Substitutions in a nanobody against an ACT domain-containing protein

The target was an ACT domain-containing protein from Terriglobia.

Target sequence: MPDQIQTVVYFSAEIPNKVGEGAKALDALRQAGVNLTGFWGYPVGRKARLDIVPADAKDFPKIAKKAGLILTGKATGFFLNGEDRPGVVADVLAKLAAAGISARAVQAVCAGAGRYGAFLQIDPADLRKAKKALGAS

Starting nanobody, numbered sequentially along the chain: QVQLQESGGGLVQAGGSLRLSCVASGRSLSGYVMVWFRQAPGKERKFVAAIKKGDADYAESVKGRFTISRDNAKNTVHLQMNSLKPEDTAVYYCHSFKIGKFEAYWGKGTQVTVSS

Modelled complex:
Amino acid sequence: MPDQIQTVVYFSAEIPNKVGEGAKALDALRQAGVNLTGFWGYPVGRKARLDIVPADAKDFPKIAKKAGLILTGKATGFFLNGEDRPGVVADVLAKLAAAGISARAVQAVCAGAGRYGAFLQIDPADLRKAKKALGAS
Amino acid sequence: QVQLQESGGGLVQAGGSLRLSCVASGRSLSGYVMVWFRQAPGKERKFVAAIKKGDADYAESVKGRFTISRDNAKNTVHLQMNSLKPEDTAVYYCHSFKIGKFEAYWGKGTQVTVSS
Repeated sequence: MPDQIQTVVYFSAEIPNKVGEGAKALDALRQAGVNLTGFWGYPVGRKARLDIVPADAKDFPKIAKKAGLILTGKATGFFLNGEDRPGVVADVLAKLAAAGISARAVQAVCAGAGRYGAFLQIDPADLRKAKKALGAS
Repeated sequence: QVQLQESGGGLVQAGGSLRLSCVASGRSLSGYVMVWFRQAPGKERKFVAAIKKGDADYAESVKGRFTISRDNAKNTVHLQMNSLKPEDTAVYYCHSFKIGKFEAYWGKGTQVTVSS
């Protein structure tokens, strides 16, 4: 079965870079009933940035606002799902490089049971070319 | 402890109206976000409407047809559902939470069935 590469909408939020703020944000989303496909958090200066892939991108901003999350961005990225094998992520990045595209961020994990998942953040100016180069749906 | 109880569900024909109520007991939820979710058979629970301090938001699928409101004196939130469609058929859940308190409450749900 070939890898599935999907175009996804993700959102960015900022929270204080303080002990407990990440846990509060995640708990607020969980308690608000938000279903997530992916979630990544990391420090950026005095703040922490959260990148969030919701299952329902259309209504996510409304309930995130009610949960107290300040959304600072909305963008398009690629979510990859497939059979875990040597060099699979390197092959994907090589396709982008051949198209002259450098990913802004790459996250990939082995999901167990022989599967991998990956998330690619691409400069908006390169999205059309990246979609074509990757064969994304 | 807080308990949420929904009422007002039932069978209605397309184009009709229903008014759901959710009564909270145990404490005042005036500072909480009050949310309606719905879940159709075999589907994930989906956001319908939320209200915080009079500020309401709606899912795109119900905007203009549904109105959420709250009566803090009666510790009650309502969902007025007009122009109902068969795709509105679902169990409707009342939900309440407050940021930073790690407290959330769910009602048991009330069935809404819209026949064509």

Every structure and binding outcome described here came from a prediction, and none was measured.

Step 1 introduced Val33Gln in CDR1 and Tyr58Gln in CDR2 of the starting nanobody, the first template, and was disfavored by the calculation. Val33 had rested against target Lys66, and Tyr58 had made a backbone hydrogen bond to target Lys62. A polar glutamine may suit the hydrocarbon stem of lysine less well than valine does, but the variant could not be placed reliably, so its contacts were unknown.

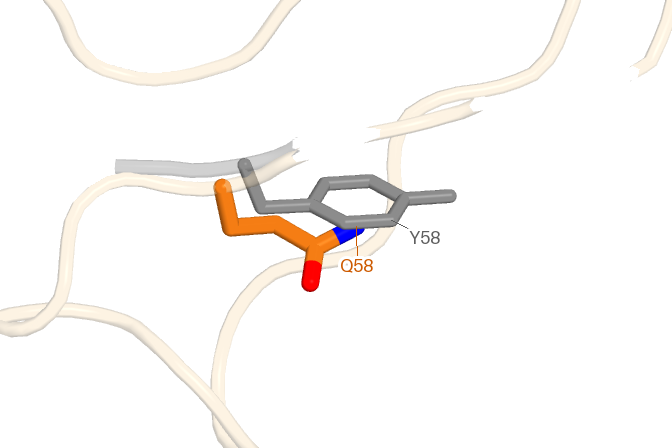
Tyr58Gln is shown with the old side chain gray and the new one orange; target residues, blue in close-ups, were too distant to be drawn here. In every panel, a dashed line is a polar contact in that particular model; only those that persist from model to model count as bonds in the text.

Step 2 paired Val33Ser with Phe102Tyr in CDR3, and the modelled interaction got weaker. In the template, Val33 touched target Lys66 and Phe102 lay against target Asp27. Both substitutions added a hydroxyl, and serine also gave up nonpolar surface. With no dependable structure for the variant, neither could be singled out.

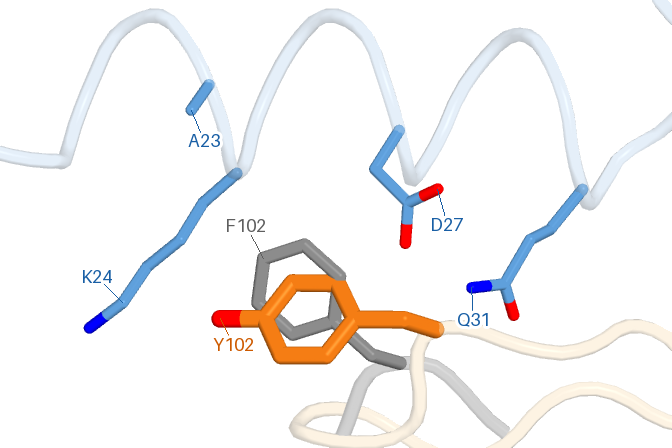
Phe102Tyr is overlaid on the template's pose beside target Ala23, Lys24, Asp27 and Gln31.

Step 3, Asp55Arg with Ala56Gly in CDR2, gave a poorer predicted binder. Asp55 had held target Lys66 through a salt bridge and a backbone hydrogen bond, while Ala56 only grazed it. The new arrangement was uncertain, but arginine would bring positive charge toward a lysine, and glycine could loosen the loop.

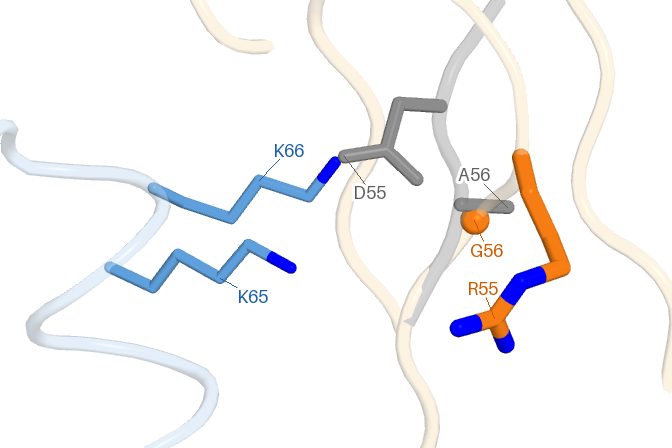
Asp55Arg and Ala56Gly are shown with target Lys65 and Lys66.

Step 4 combined Asp55Glu with Phe97Met in CDR3, and the variant was predicted to bind more weakly. Phe97 had covered target Gln31, Ala32 and Ala67, a patch spanning two helices. Flexible methionine may cover it less well than a flat ring, and glutamate, though still acidic, may be too long to reproduce the bridge to target Lys66. No trustworthy complex emerged to test either idea.

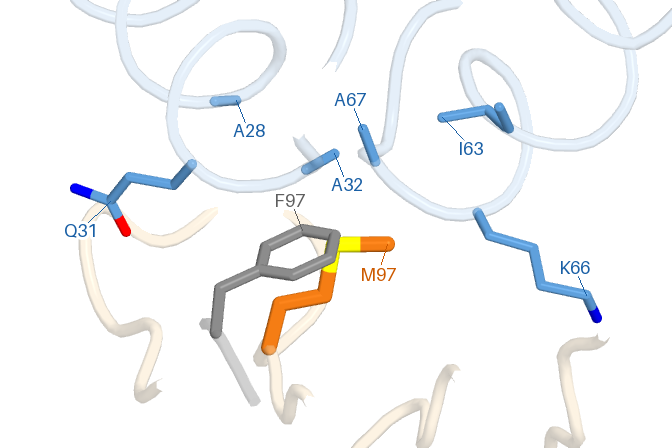
Phe97Met is shown among target Ala28, Gln31, Ala32, Ile63, Lys66 and Ala67.

Step 5 placed Ile99Glu and Phe102Lys in CDR3, and the modelled interaction got much stronger. Where Phe102 had merely leaned on target Asp27, Lys102 formed a salt bridge with it and added a backbone hydrogen bond to target Gln31. Glu99 kept the contact that isoleucine had made with target Ala67 and also reached Gly68. Giving the target's carboxylate a positive partner was the likelier source of the gain, although the substitutions were not tested separately. Both entered the template.

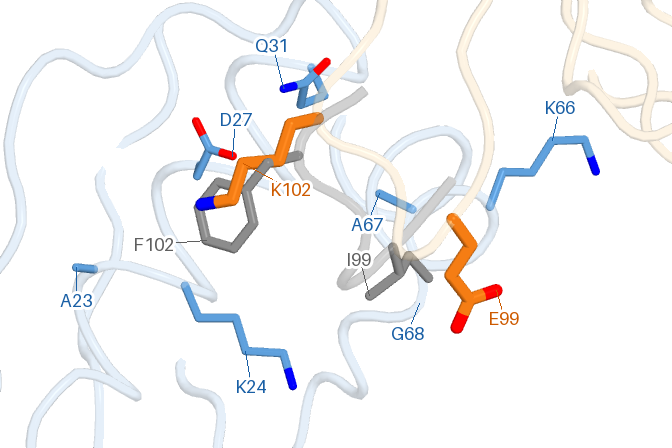
Ile99Glu and Phe102Lys are shown with target residues including Asp27, Gln31, Ala67 and Gly68.

Step 6 made Lys52Asp and Asp57Tyr in CDR2 and was strongly disfavored relative to the new template. Lys52 had lain alongside target Lys66, while Asp57 had formed a salt bridge with that lysine and touched target Lys62. The variant had no well-defined placement. Tyrosine removed the charge at position 57, and a new acid at 52 apparently could not stand in for it.

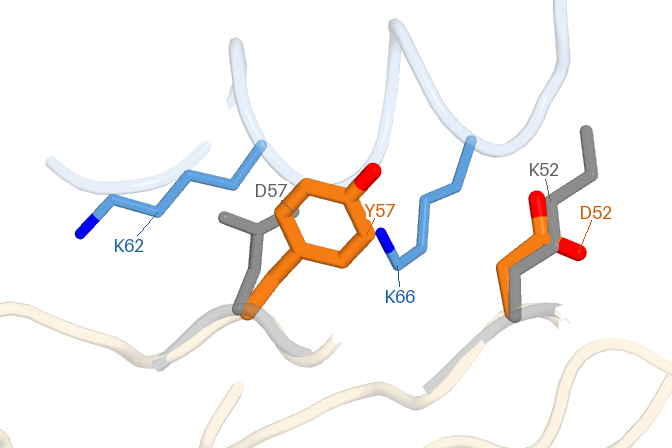
Asp57Tyr and Lys52Asp are overlaid on the template's pose near target Lys62 and Lys66.

Step 7, Asp55His with Phe97Leu, produced a far poorer predicted binder. Histidine lacked the negative charge that Asp55 had offered target Lys66, and leucine offered less surface than the ring that had spanned target Gln31, Ala32, Lys66 and Ala67. Either loss could have mattered, and the new contacts remained unresolved.

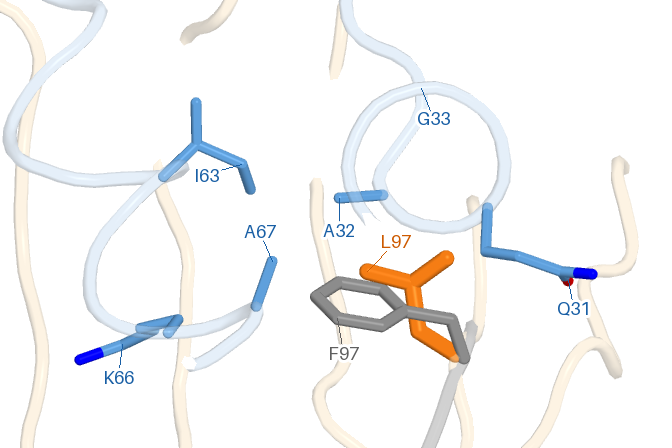
Phe97Leu is superimposed on the template's pose among target residues including Gln31, Ala32, Ile63 and Ala67.

Step 8 brought Asp55Ser and Tyr58Phe into CDR2, and predicted binding became much weaker. The variant's position on the target was unclear. Serine could not retain the salt bridge to target Lys66, whereas phenylalanine could in principle keep the backbone hydrogen bond to target Lys62, so the missing acid was the more plausible cause.

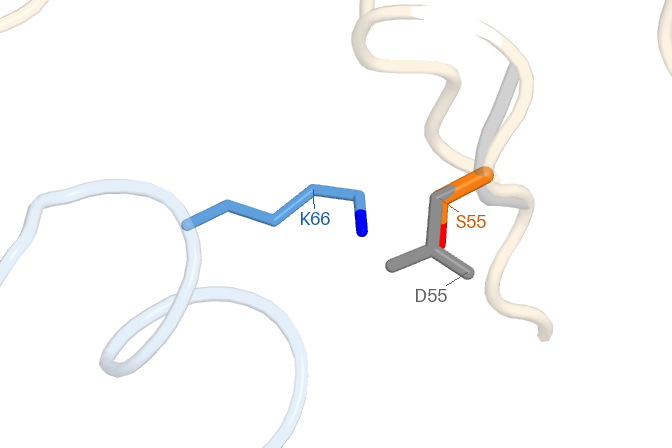
Asp55Ser is overlaid on the template's pose next to target Lys66.

Step 9 joined Val33Gln to Asp57Tyr, a pair heavily disfavored by the calculation. Both original residues had met target Lys66, one by nonpolar contact and the other by charge. Although no reliable model showed what replaced these contacts, the variant probably disturbed the setting of that lysine in two ways at once.

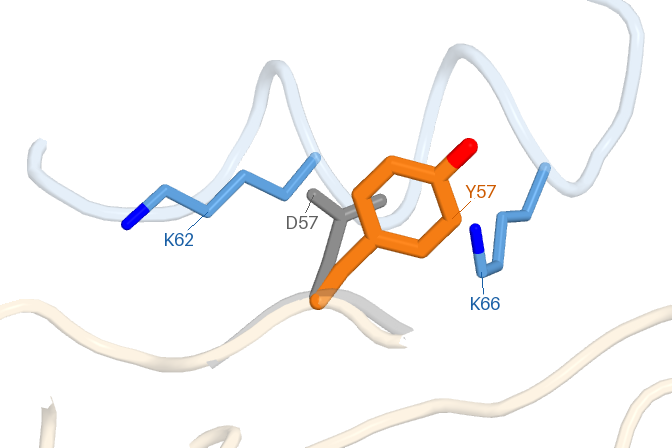
Asp57Tyr is shown in the template's pose with target Lys62 and Lys66.

In step 10, Asp55Arg and Glu99Tyr made the modelled interaction far weaker. Arginine again reversed the charge facing target Lys66, and tyrosine put a bulky ring where Glu99 had met target Ala67 and Gly68. Repulsion and crowding were both possible, but the complex was too uncertain to distinguish them.

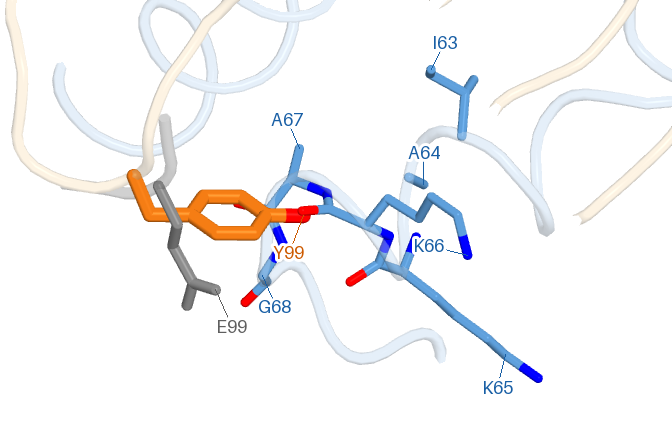
Glu99Tyr is overlaid on the template's pose beside the target stretch from Ile63 to Gly68.

Step 11 introduced Ile51Val and Ala59Pro in CDR2, and the variant was predicted to bind much more weakly. Ile51 had only brushed target Lys66, as Ala59 had target Asp59 and Lys62. These marginal contacts did not explain the result, and no clear new ones were available. Proline, which restricts the backbone, may have distorted the surrounding segment.

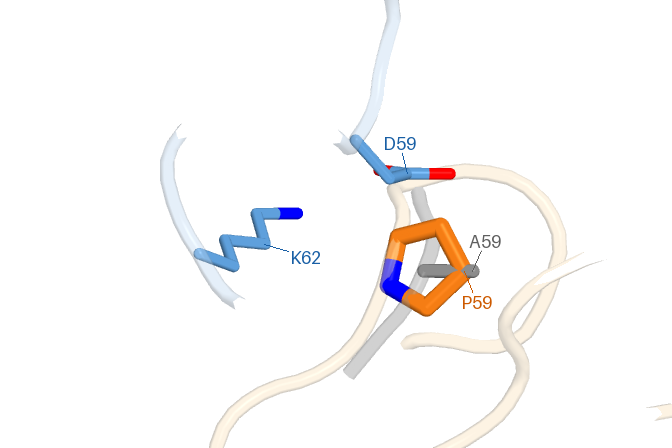
Ala59Pro is superimposed on the template's pose near target Asp59 and Lys62.

Step 12 coupled Phe97Leu with Lys102Gln and yielded a much poorer predicted binder. Neutral glutamine could not preserve the salt bridge to target Asp27, and leucine again replaced the ring over target Ala32 and Ala67. The variant found no convincing fit, plausibly because two CDR3 contacts were weakened together.

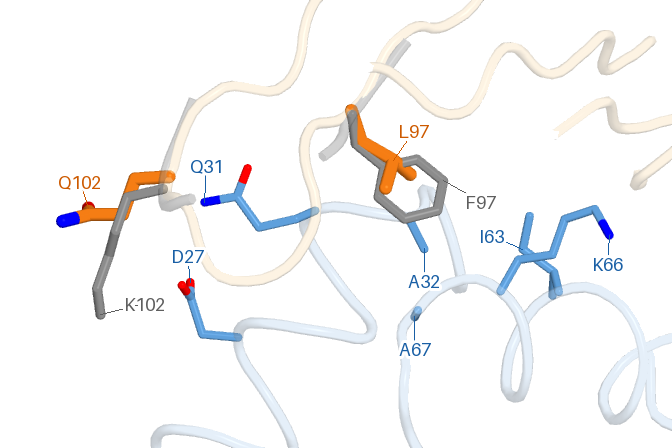
Phe97Leu and Lys102Gln are overlaid on the template's pose with target residues including Asp27, Gln31, Ala32 and Ala67.

Step 13, His95Ser with Phe97Trp in CDR3, was sharply disfavored by the calculation. His95 had hydrogen-bonded to the backbone of target Gln31. Serine may have been too short to reach it, and tryptophan too large for the patch that Phe97 had occupied, though the new geometry could not be established.

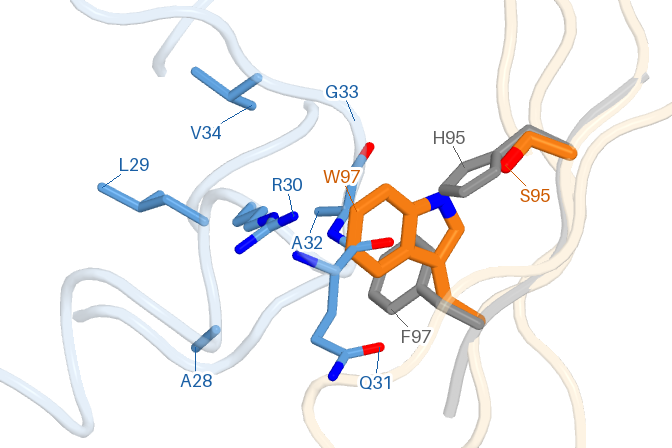
Phe97Trp and His95Ser are shown in the template's pose along target Ala28 to Val34.

Step 14 made Lys52His and Glu99Val, and the variant was predicted to bind more tightly. His52 lay against target Lys66 as Lys52 had, and Val99 retained the contact with target Ala67 but not Gly68. The contacts alone did not account for the gain. A mostly neutral histidine may have eased repulsion between the lysines, or compact valine may have suited the alanine's methyl group. Both substitutions were carried forward.

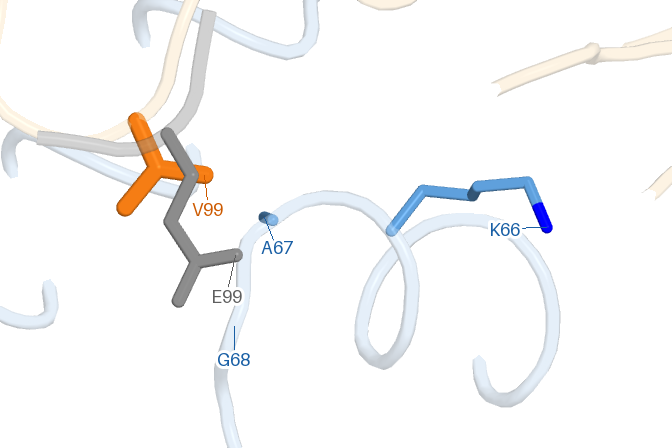
Glu99Val is shown with target Lys66, Ala67 and Gly68.

Step 15 added Tyr58Asp in CDR2 and Lys98Asn in CDR3, giving a better predicted binder than that template. Asp58 preserved the backbone hydrogen bond to target Lys62, and Asn98 lightly touched target Gln31, whereas Lys98 had lacked a steady partner. Elsewhere, binder Val99 gained contact with target Ala28 and binder Glu103 made a backbone hydrogen bond to target Gln31, while binder His95 lost contact with target Ala32. A small rearrangement of CDR3 may have helped, as may a more negative binder facing a lysine-rich site. Both substitutions were kept.

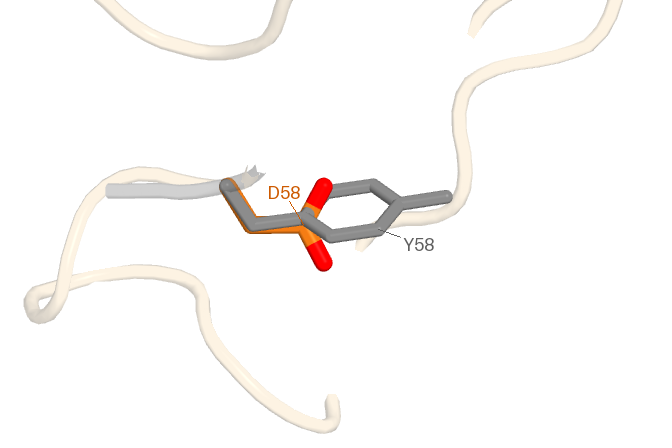
Tyr58Asp is shown alone, with no target residue near enough to be drawn.

This design was the best overall, differing from the start by Lys52His, Tyr58Asp, Lys98Asn, Ile99Val and Phe102Lys. It was predicted to bind far more tightly than the starting nanobody, with moderate confidence in the modelled interface.

Final nanobody: QVQLQESGGGLVQAGGSLRLSCVASGRSLSGYVMVWFRQAPGKERKFVAAIHKGDADDAESVKGRFTISRDNAKNTVHLQMNSLKPEDTAVYYCHSFNVGKKEAYWGKGTQVTVSS

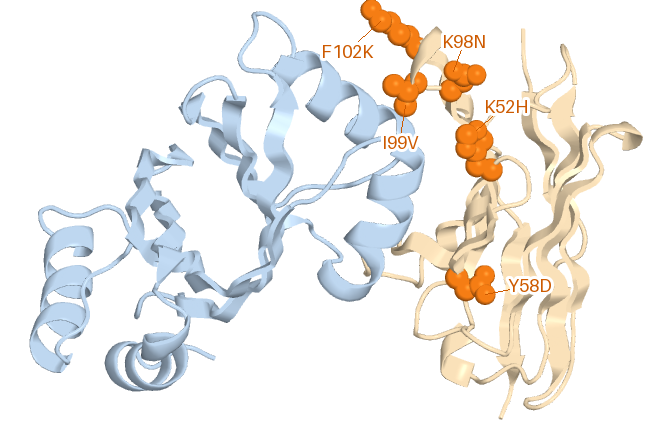
The whole final complex is shown with the target pale blue, the binder pale orange and the side chains that differ from the start as orange spheres.

The predictions favored a binder that met the target's Lys62, Lys65 and Lys66 with acids. Binder Asp55, Asp57 and Glu60 supplied the salt bridges, while Val33, Ala50 and His52 surrounded target Lys66 and framework Phe47 lay against target Asp59, Lys62 and Ile63. In CDR3, they favored phenylalanine at 97 and valine at 99 over the target's alanines, with His95 bonding to the backbone of target Gln31. Lysine at binder position 102 accompanied the largest gain, although its bridge to target Asp27 was not among the final contacts.

The calculation disfavored every variant that replaced binder Asp55, even with glutamate, or Phe97, whether with methionine, leucine or tryptophan. It also disfavored those with polar residues at 33, tyrosine at 57 or proline at 59. Because substitutions always came in pairs, the firmest predicted lessons were the repeated ones: keep short acids beside the target's lysines and a phenyl ring on its small nonpolar patch.